Editing a two-helix minibinder against an Arc family protein

The binder covers a long, mostly helical surface of an Arc family DNA-binding protein from Enterobacteriaceae, where exposed hydrophobic side chains alternate with polar ones. The binder itself has 64 residues, folded into two helices joined by a loop.

Target sequence: MKVRDIAPYGVRMPSDLKEKIQEQAKAHGRSMNAEIVQILEESFEGYSGEGEGNDEDLIKLYEQQIEAMKSVIDLQEKSFNLATEQIALLKLHYKMATGVDIQDFLNKTVNYKEIAERHGLKNEDKEP

Starting binder: MDETLEELFKELEERIVDSFFTPAEIKKQLNGDPEGVEEAKKYALRQSNENSKIEKKILKKLRS

Backbone model:
């Protein structure tokens, strides 16, 4: 329904308010009537649109999500690094006790590619 | 248990390599949700405990 199809309603307003609305309507590229309707609709719905309060809340939510992701990444890195160091010590003990580098056996028997593929990853994501 | 040192090292190596691909599922569950962080902590603790069991078996066999 176009505004033109609605019967007009007369409103008296101070001239300085009228001028402000006219300037805002010109800046937005719409008629004074359309600007007034938009202002009233926004006021009655309690919706600020792109108000700073809504933007701040959204930014805070994103910051919380980023911090949670950092916490998971830190846990993963610490767990992986610790496990890697511990098995390296065990591999060294094995070599000292047997004279054999267990890594030669592991390189032949562990299917590193299959492990990566189980996580839906191709070779591009298997870096430690 | 009858596992050889080689089999124990293989199992531990596979678990460690698997842990590098720390589950995308945990990352997906973490969309800023504190339950997701707690789930990641539980996962890391479970993996550490299982790795420790294998490490102890290896040490016991190396000392024998």
């Amino acid at each position: 329904m176009k505004v033109r199809d609605i019967a007009p309603y007369g409103v008296r307003m101070p001239s300085d308010l009228k001028e402000k609305i006219q300037e805002q309507a010109k800046a937005h590229g719409r008629s004074m009537n359309a600007e007034i309707v938009q202002i009233l609709e926004e006021s009655f719905e309690g919706y600020s649109g792109e108000g700073e309060g809504n933007d701040e809340d959204l930014i805070k939510l994103y910051e919380q999500q980023i911090e949670a992701m950092k916490s998971v990444i830190d846990l993963q890195e610490k767990s992986f690094n610790l496990a890697t160091e511990q098995i390296a010590l065990l591999k060294l003990h094995y070599k000292m006790a047997t004279g054999v580098d267990i890594q030669d056996f592991l390189n032949k028997t562990v299917n590193y590619k299959e492990i990566a593929e189980r996580h839906g990853l191709k070779n591009e994501d298997k870096e430690p | 248990m009858d596992e050889t040192l080689e089999e124990l090292f293989k199992e531990l190596e596979e678990r460690i390599v698997d842990s590098f691909f720390t589950p995308a599922e945990i990352k997906k569950q973490l969309n800023g949700d504190p339950e997701g962080v707690e789930e990641a902590k539980k996962y890391a603790l479970r993996q550490s405990n299982e790795n420790s069991k294998i490490e102890k078996k290896i040490l016991k066999k190396l000392r024998s």

Binder helix 1 lies against the target's F80, I87 and Y94 and the stretch from I102 to L121. Helix 2 meets A68, V72 and L75 near one end and L90, H93 and Y94 near the other. All structures and outcomes here are model-based predictions, and none has been tested experimentally. Each edit changes a binder residue in the parent, meaning the best design so far.

1. For the I16->R mutant, the predicted binding affinity holds steady. I16, in helix 1, packs against the target's F80, A83 and I87. Arginine keeps F80 and A83 and trades I87 for a hydrogen bond to T84, while binder E13 loses its salt bridge to target K91. The gains and losses may cancel, and the parent keeps isoleucine.

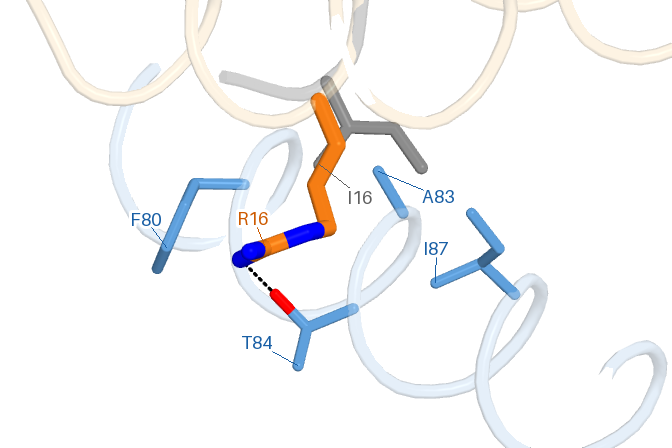
I16->R, with the old side chain in gray, the new one in orange and target F80, A83, T84 and I87 in blue. The close-ups each come from a single predicted structure, whose polar contacts are dashed; the description keeps to bonds found in a majority of the models.

2. Mutant K41->V shows a predicted loss in affinity. The long hydrocarbon stem of this helix 2 lysine rests on target L75. Valine touches V72 instead, and the neighboring binder A40 loses its own contact with V72. Reach probably matters more here than added hydrophobicity, and K41 stays.

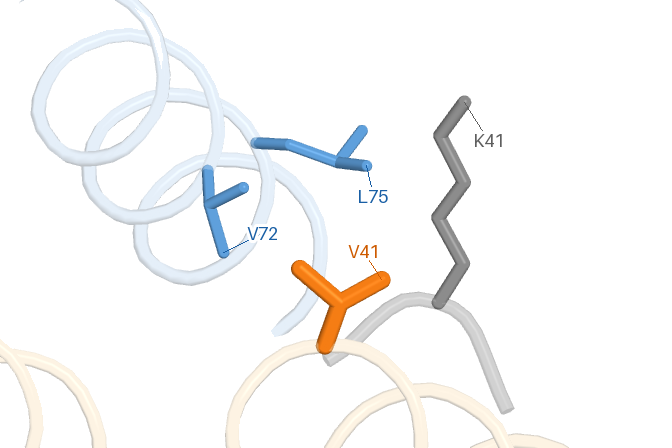
K41->V beside target V72 and L75.

3. The I16->Q mutant's affinity is estimated to be lower than the parent's. Glutamine hydrogen-bonds to target T84 and the backbone of F80, and still packs on F80 and I87, but gives up A83. Binder K27 gains target I73, while binder F9, A40 and E55 lose I87, V72 and Q86, respectively. The new hydrogen bonds apparently cannot repay the lost packing, so the edit is dropped.

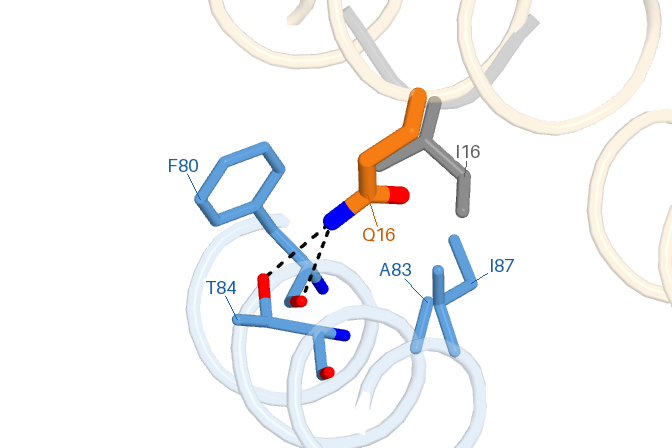
I16->Q with target F80, A83, T84 and I87.

4. F9->E is predicted to make binding far weaker. In the parent, this helix 1 ring sits among the target's I87, L90, K91, Y94 and I102. The mutant has no reliable pose, so its contacts cannot be described. A charged carboxylate is presumably a poor substitute for a large ring in such hydrophobic surroundings, and F9 is retained.

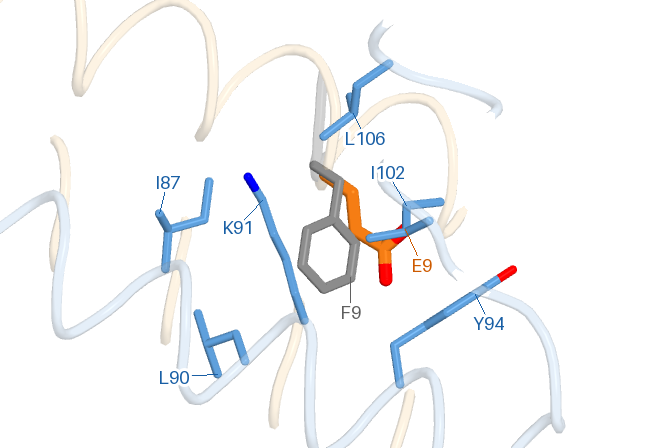
F9->E laid onto the parent's pose, with target I87, L90, K91, Y94, I102 and L106.

5. For the I16->M mutant, the computed affinity declines. Methionine holds only F80 of isoleucine's target partners, and binder F9 and V37 lose touch with target I87 and A68. Hydrophobicity alone is therefore not enough, and I16 stays. Both methionine and glutamine lose A83 and disturb F9, whereas arginine does neither, which suggests that the fit at this spot matters more than polarity.

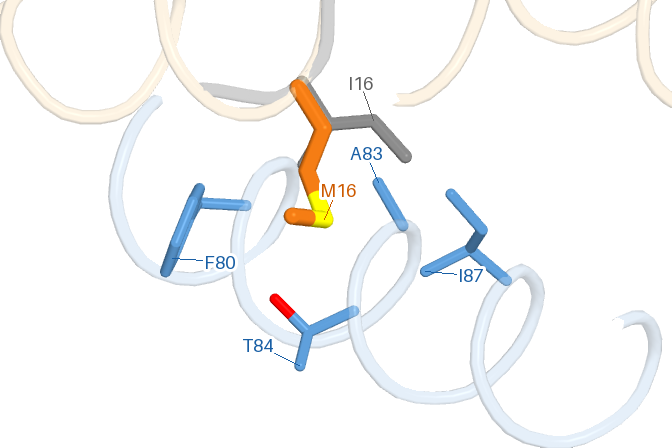
I16->M with target F80, A83, T84 and I87.

6. Mutant G32->H shows no real change in predicted affinity. The loop glycine only grazes target Q65, and histidine finds no lasting partner. Binder K27 picks up target I73, without evident benefit. Position 32 seems to lie outside the working interface, and the parent is unchanged.

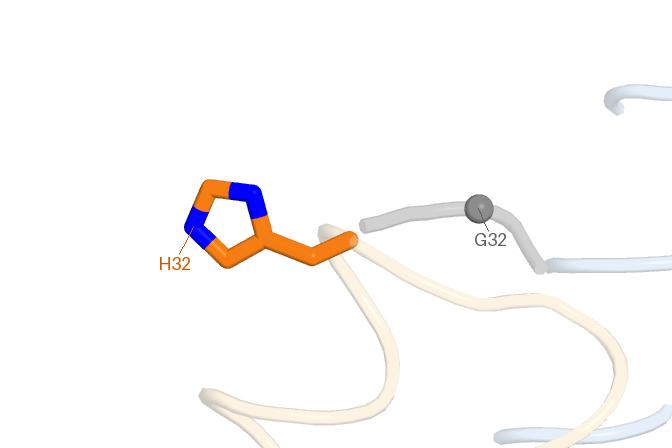
G32->H, with the old binder laid onto the new pose and no target residue near enough to draw.

7. The F9->I mutant's affinity is estimated to be far below the parent's. Isoleucine keeps target Y94 and I102 but no longer reaches I87, L90 or K91. Binder E6 gains packing on Y94 and binder K10 on L106 and V110, while A40 loses target V72. Taken with the glutamate result, this implies that the site needs the size and flat shape of the ring as well as its nonpolar character. F9 remains.

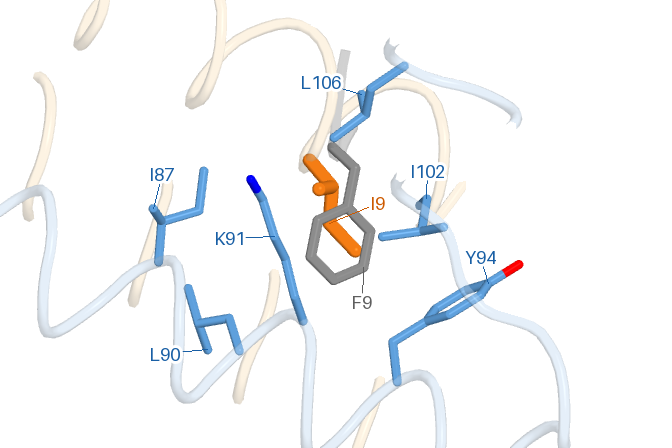
F9->I among target I87, L90, K91, Y94, I102 and L106.

8. E55->D is predicted to weaken binding. In helix 2, E55 lies across the target's Q86 and L90, and aspartate retains only L90. Because the charge is the same, the likely cause is the shorter side chain, which lacks one methylene group. The parent keeps glutamate.

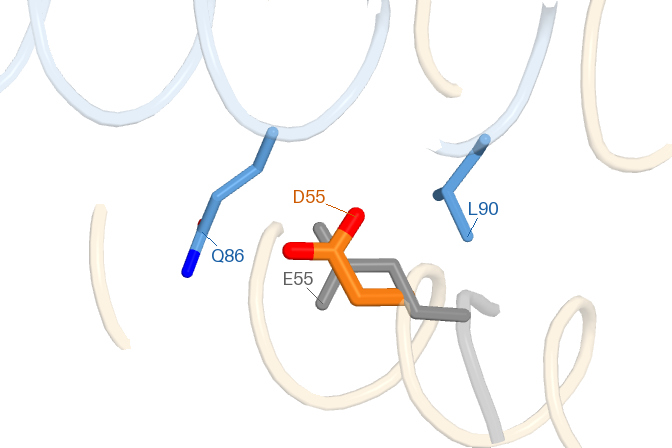
E55->D next to target Q86 and L90.

9. For the A44->T mutant, the predicted affinity improves. This helix 2 alanine has no persistent contact with the target. Threonine packs against L75 and Q76 and hydrogen-bonds to Q76. With both a methyl and a hydroxyl, it appears well suited to a gap bordered by a leucine and an amide. This mutant becomes the parent.

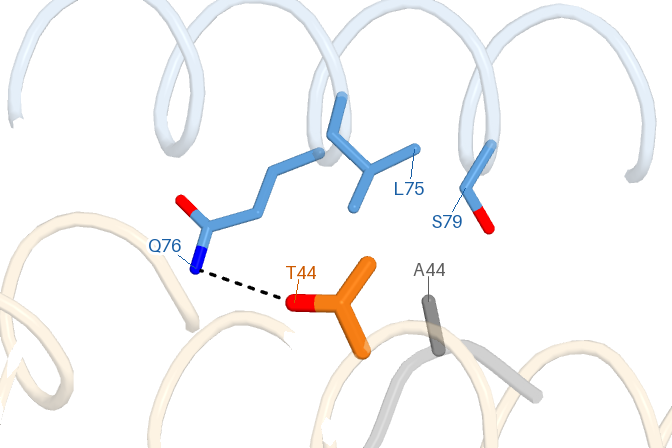
A44->T with target L75, Q76 and S79.

10. Mutant S19->E brings essentially no change in computed affinity. The helix 1 serine just brushes target F80, and glutamate makes similarly faint contact with S79 and F80. Binder F21 also loses its packing on target I115. The added charge finds no partner, and the edit is set aside.

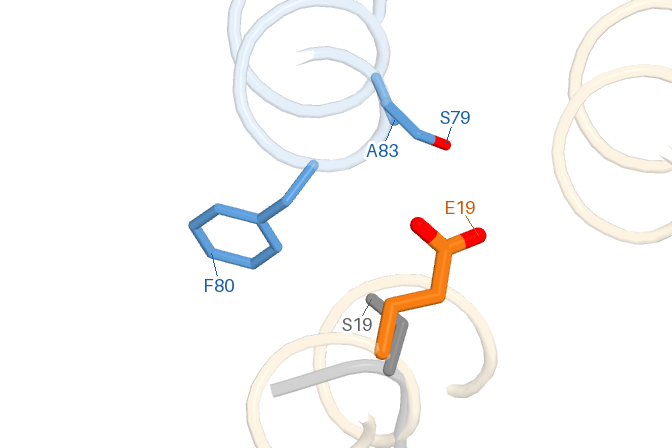
S19->E near target S79, F80 and A83.

11. The E13->G mutant's affinity is estimated to fall below the parent's. From helix 1, E13 forms a salt bridge with target K91, hydrogen-bonds to Y112 and packs against L106, V110 and Y112. Glycine gives up all of this and scarcely meets I87. New contacts from binder L30 and K41 to target V72 and S71 do not compensate. Glycine may also loosen the helix, and E13 is kept.

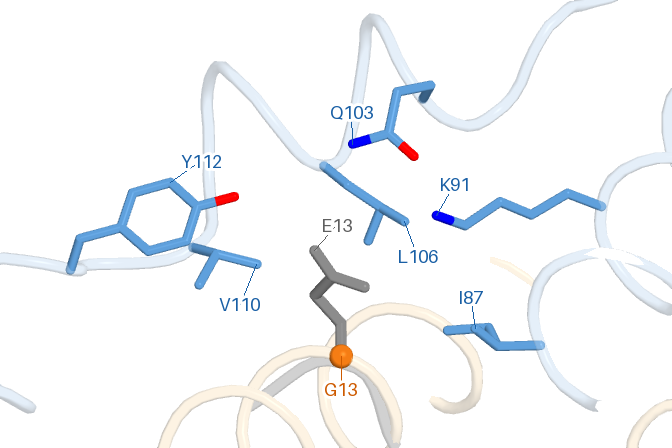
E13->G with target I87, K91, Q103, L106, V110 and Y112.

12. K27->Q makes no appreciable difference to predicted binding. Near the end of helix 1, the lysine has no stable target contact in this parent, and glutamine only skims M69. Removing the charge probably matters little when neither side chain is engaged, so K27 stays.

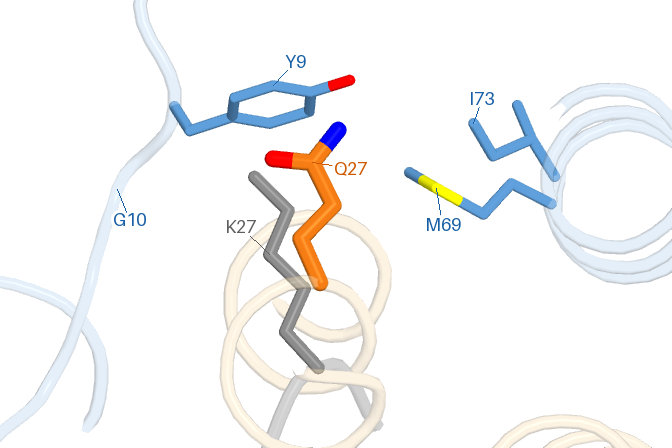
K27->Q with target Y9, G10, M69 and I73.

13. For the P23->N mutant, the computed affinity improves. The helix 1 proline makes only glancing contact with target Q76. Asparagine packs against Q76 and adds a backbone hydrogen bond to it, plausibly helped by the backbone NH that proline lacks. Binder I26 loses Q76, but binder K27, L30 and K41 gain target I73, V72 and S71, respectively, so better seating of this whole end may contribute. The new parent carries both T44 and N23.

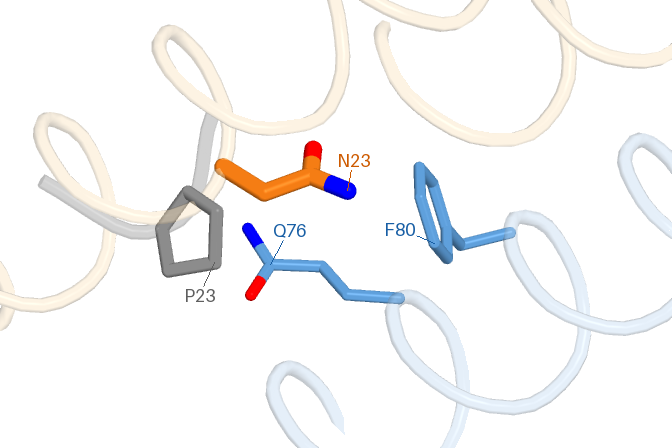
P23->N beside target Q76 and F80.

14. Mutant F20->I shows about the same predicted affinity as the parent. Both side chains pack against target F80 from helix 1, although binder F21 loses target L121 in the mutant. Unlike position 9, this position seems not to need a ring. With nothing gained, F20 stays.

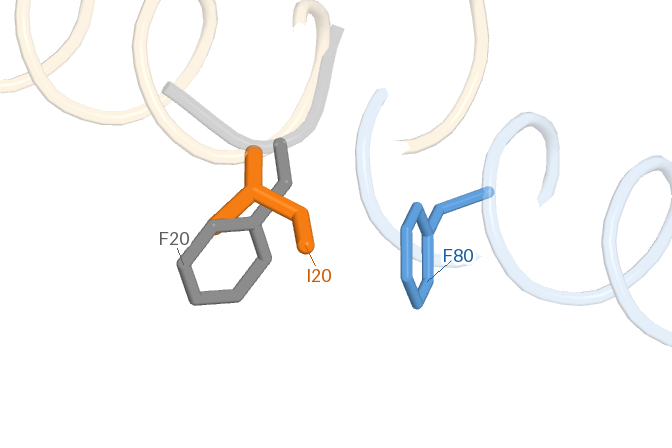
F20->I against target F80.

15. The N31->L mutant's affinity is estimated to be lower than the parent's. The loop asparagine lightly touches target Q65 and M69, and leucine grazes only M69. The larger changes lie nearby: binder V37 gains M69, but N23 loses its backbone hydrogen bond to Q76, and L30 and A40 both lose target V72. Asparagine may support a loop shape that positions these neighbors, and it is retained.

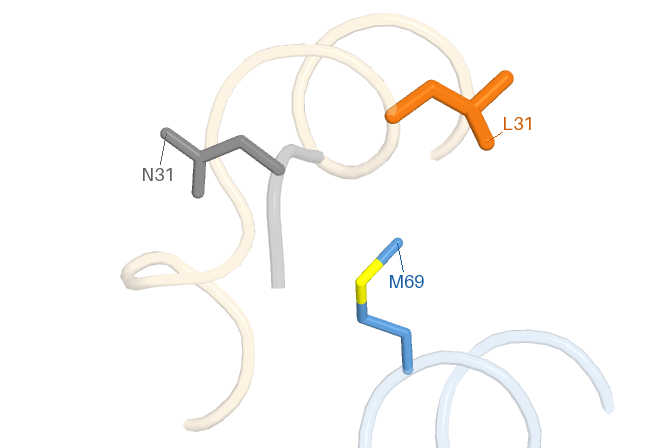
N31->L near target M69, with the old binder laid onto the new pose.

16. E14->Q is predicted to leave binding much as it was. Glutamate and glutamine both rest on the target's V110 and I115 from helix 1. This contact probably depends on the stem they share rather than on the charge. The parent keeps E14.

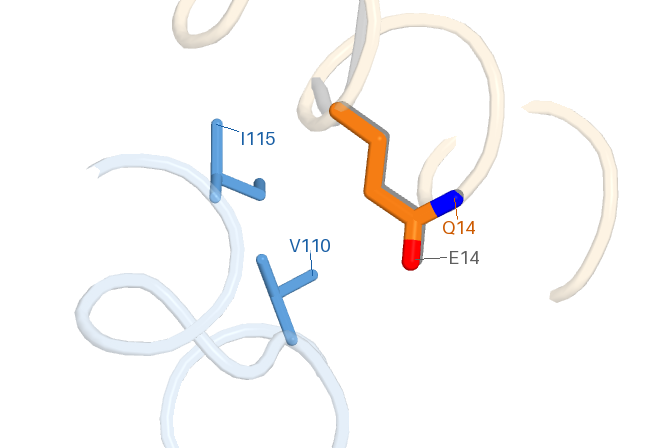
E14->Q with target V110 and I115.

17. For the F20->H mutant, the predicted affinity holds steady. Histidine packs on target F80, just as phenylalanine and isoleucine do. The contact appears to accept a smaller, more polar ring as readily as a branched hydrocarbon, and the edit is not carried forward.

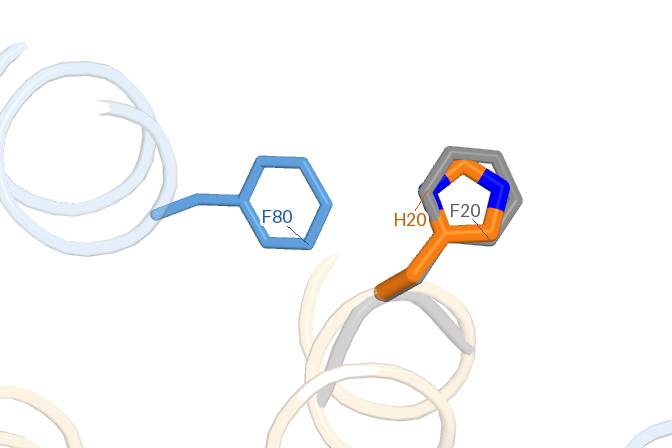
F20->H against target F80.

18. Mutant E6->S shows little change in computed affinity. Early in helix 1, E6 hydrogen-bonds to target Y94 and packs on F105, and serine keeps only the F105 contact. The hydrogen bond seems to be worth little, perhaps because water can replace it at the edge of the interface. E6 stays in the parent.

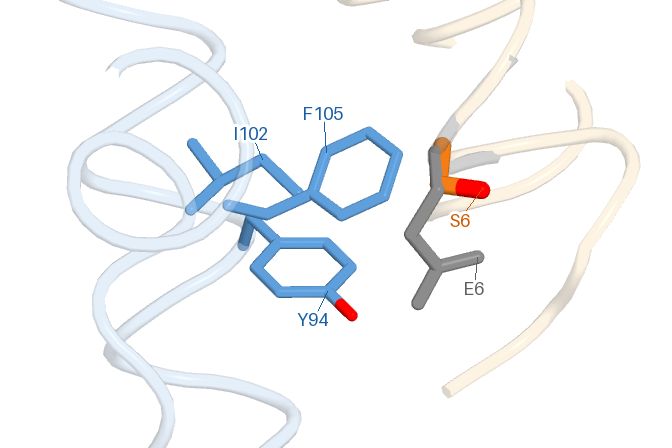
E6->S with target Y94, I102 and F105.

19. The L62->I mutant's affinity is estimated to be close to the parent's. Near the end of helix 2, either isomer packs against the target's H93 and Y94. Moving the side chain's branch point seems to matter little here, and L62 is kept.

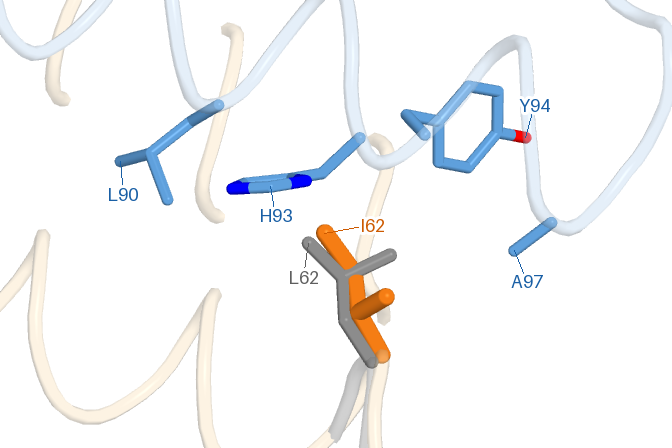
L62->I with target L90, H93, Y94 and A97.

The best design overall is the starting binder with A44->T + P23->N, and its predicted affinity is far higher than that of the start.

Final binder: MDETLEELFKELEERIVDSFFTNAEIKKQLNGDPEGVEEAKKYTLRQSNENSKIEKKILKKLRS

Its interface is modelled with confidence. Both new residues pack against target Q76, and N23 retains its backbone hydrogen bond, although the hydrogen bond first seen from T44 is no longer evident. Binder L45 now joins K41 and T44 on target L75. Farther along, binder D18 forms a salt bridge with target R118, and binder E25 hydrogen-bonds to H119.

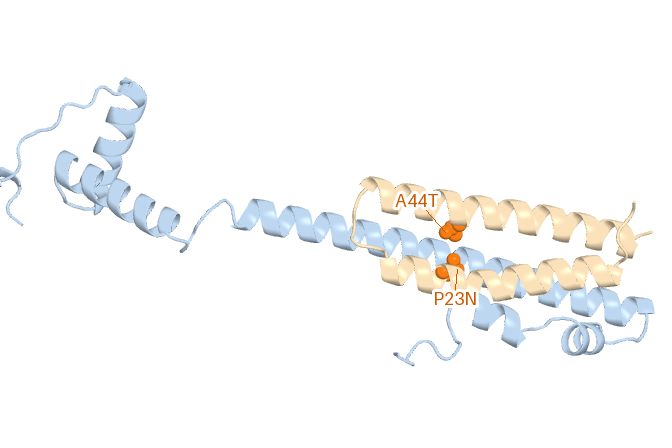
The final complex, with the target in pale blue, the binder in pale orange and the side chains that differ from the start as orange spheres.

Against this target, the predictions favor a large aromatic side chain at binder position 9, filling the site between target I87, L90, K91, Y94 and I102. They favor glutamate at 13 to meet K91 and Y112, and a residue at 16 that covers F80 and A83, as isoleucine and arginine do. Long side chains at 41 and 55 reach target L75 and Q86. Around target Q76, small polar residues that also pack are preferred: threonine at 44 and asparagine at 23.

The changes to avoid, by the same predictions, are removing the ring at 9, shortening 13, 41 or 55, placing glutamine or methionine at 16, and replacing the loop asparagine at 31 with leucine. Positions 6, 14, 19, 20, 27, 32 and 62 tolerate the substitutions tried, but show no predicted gain from them.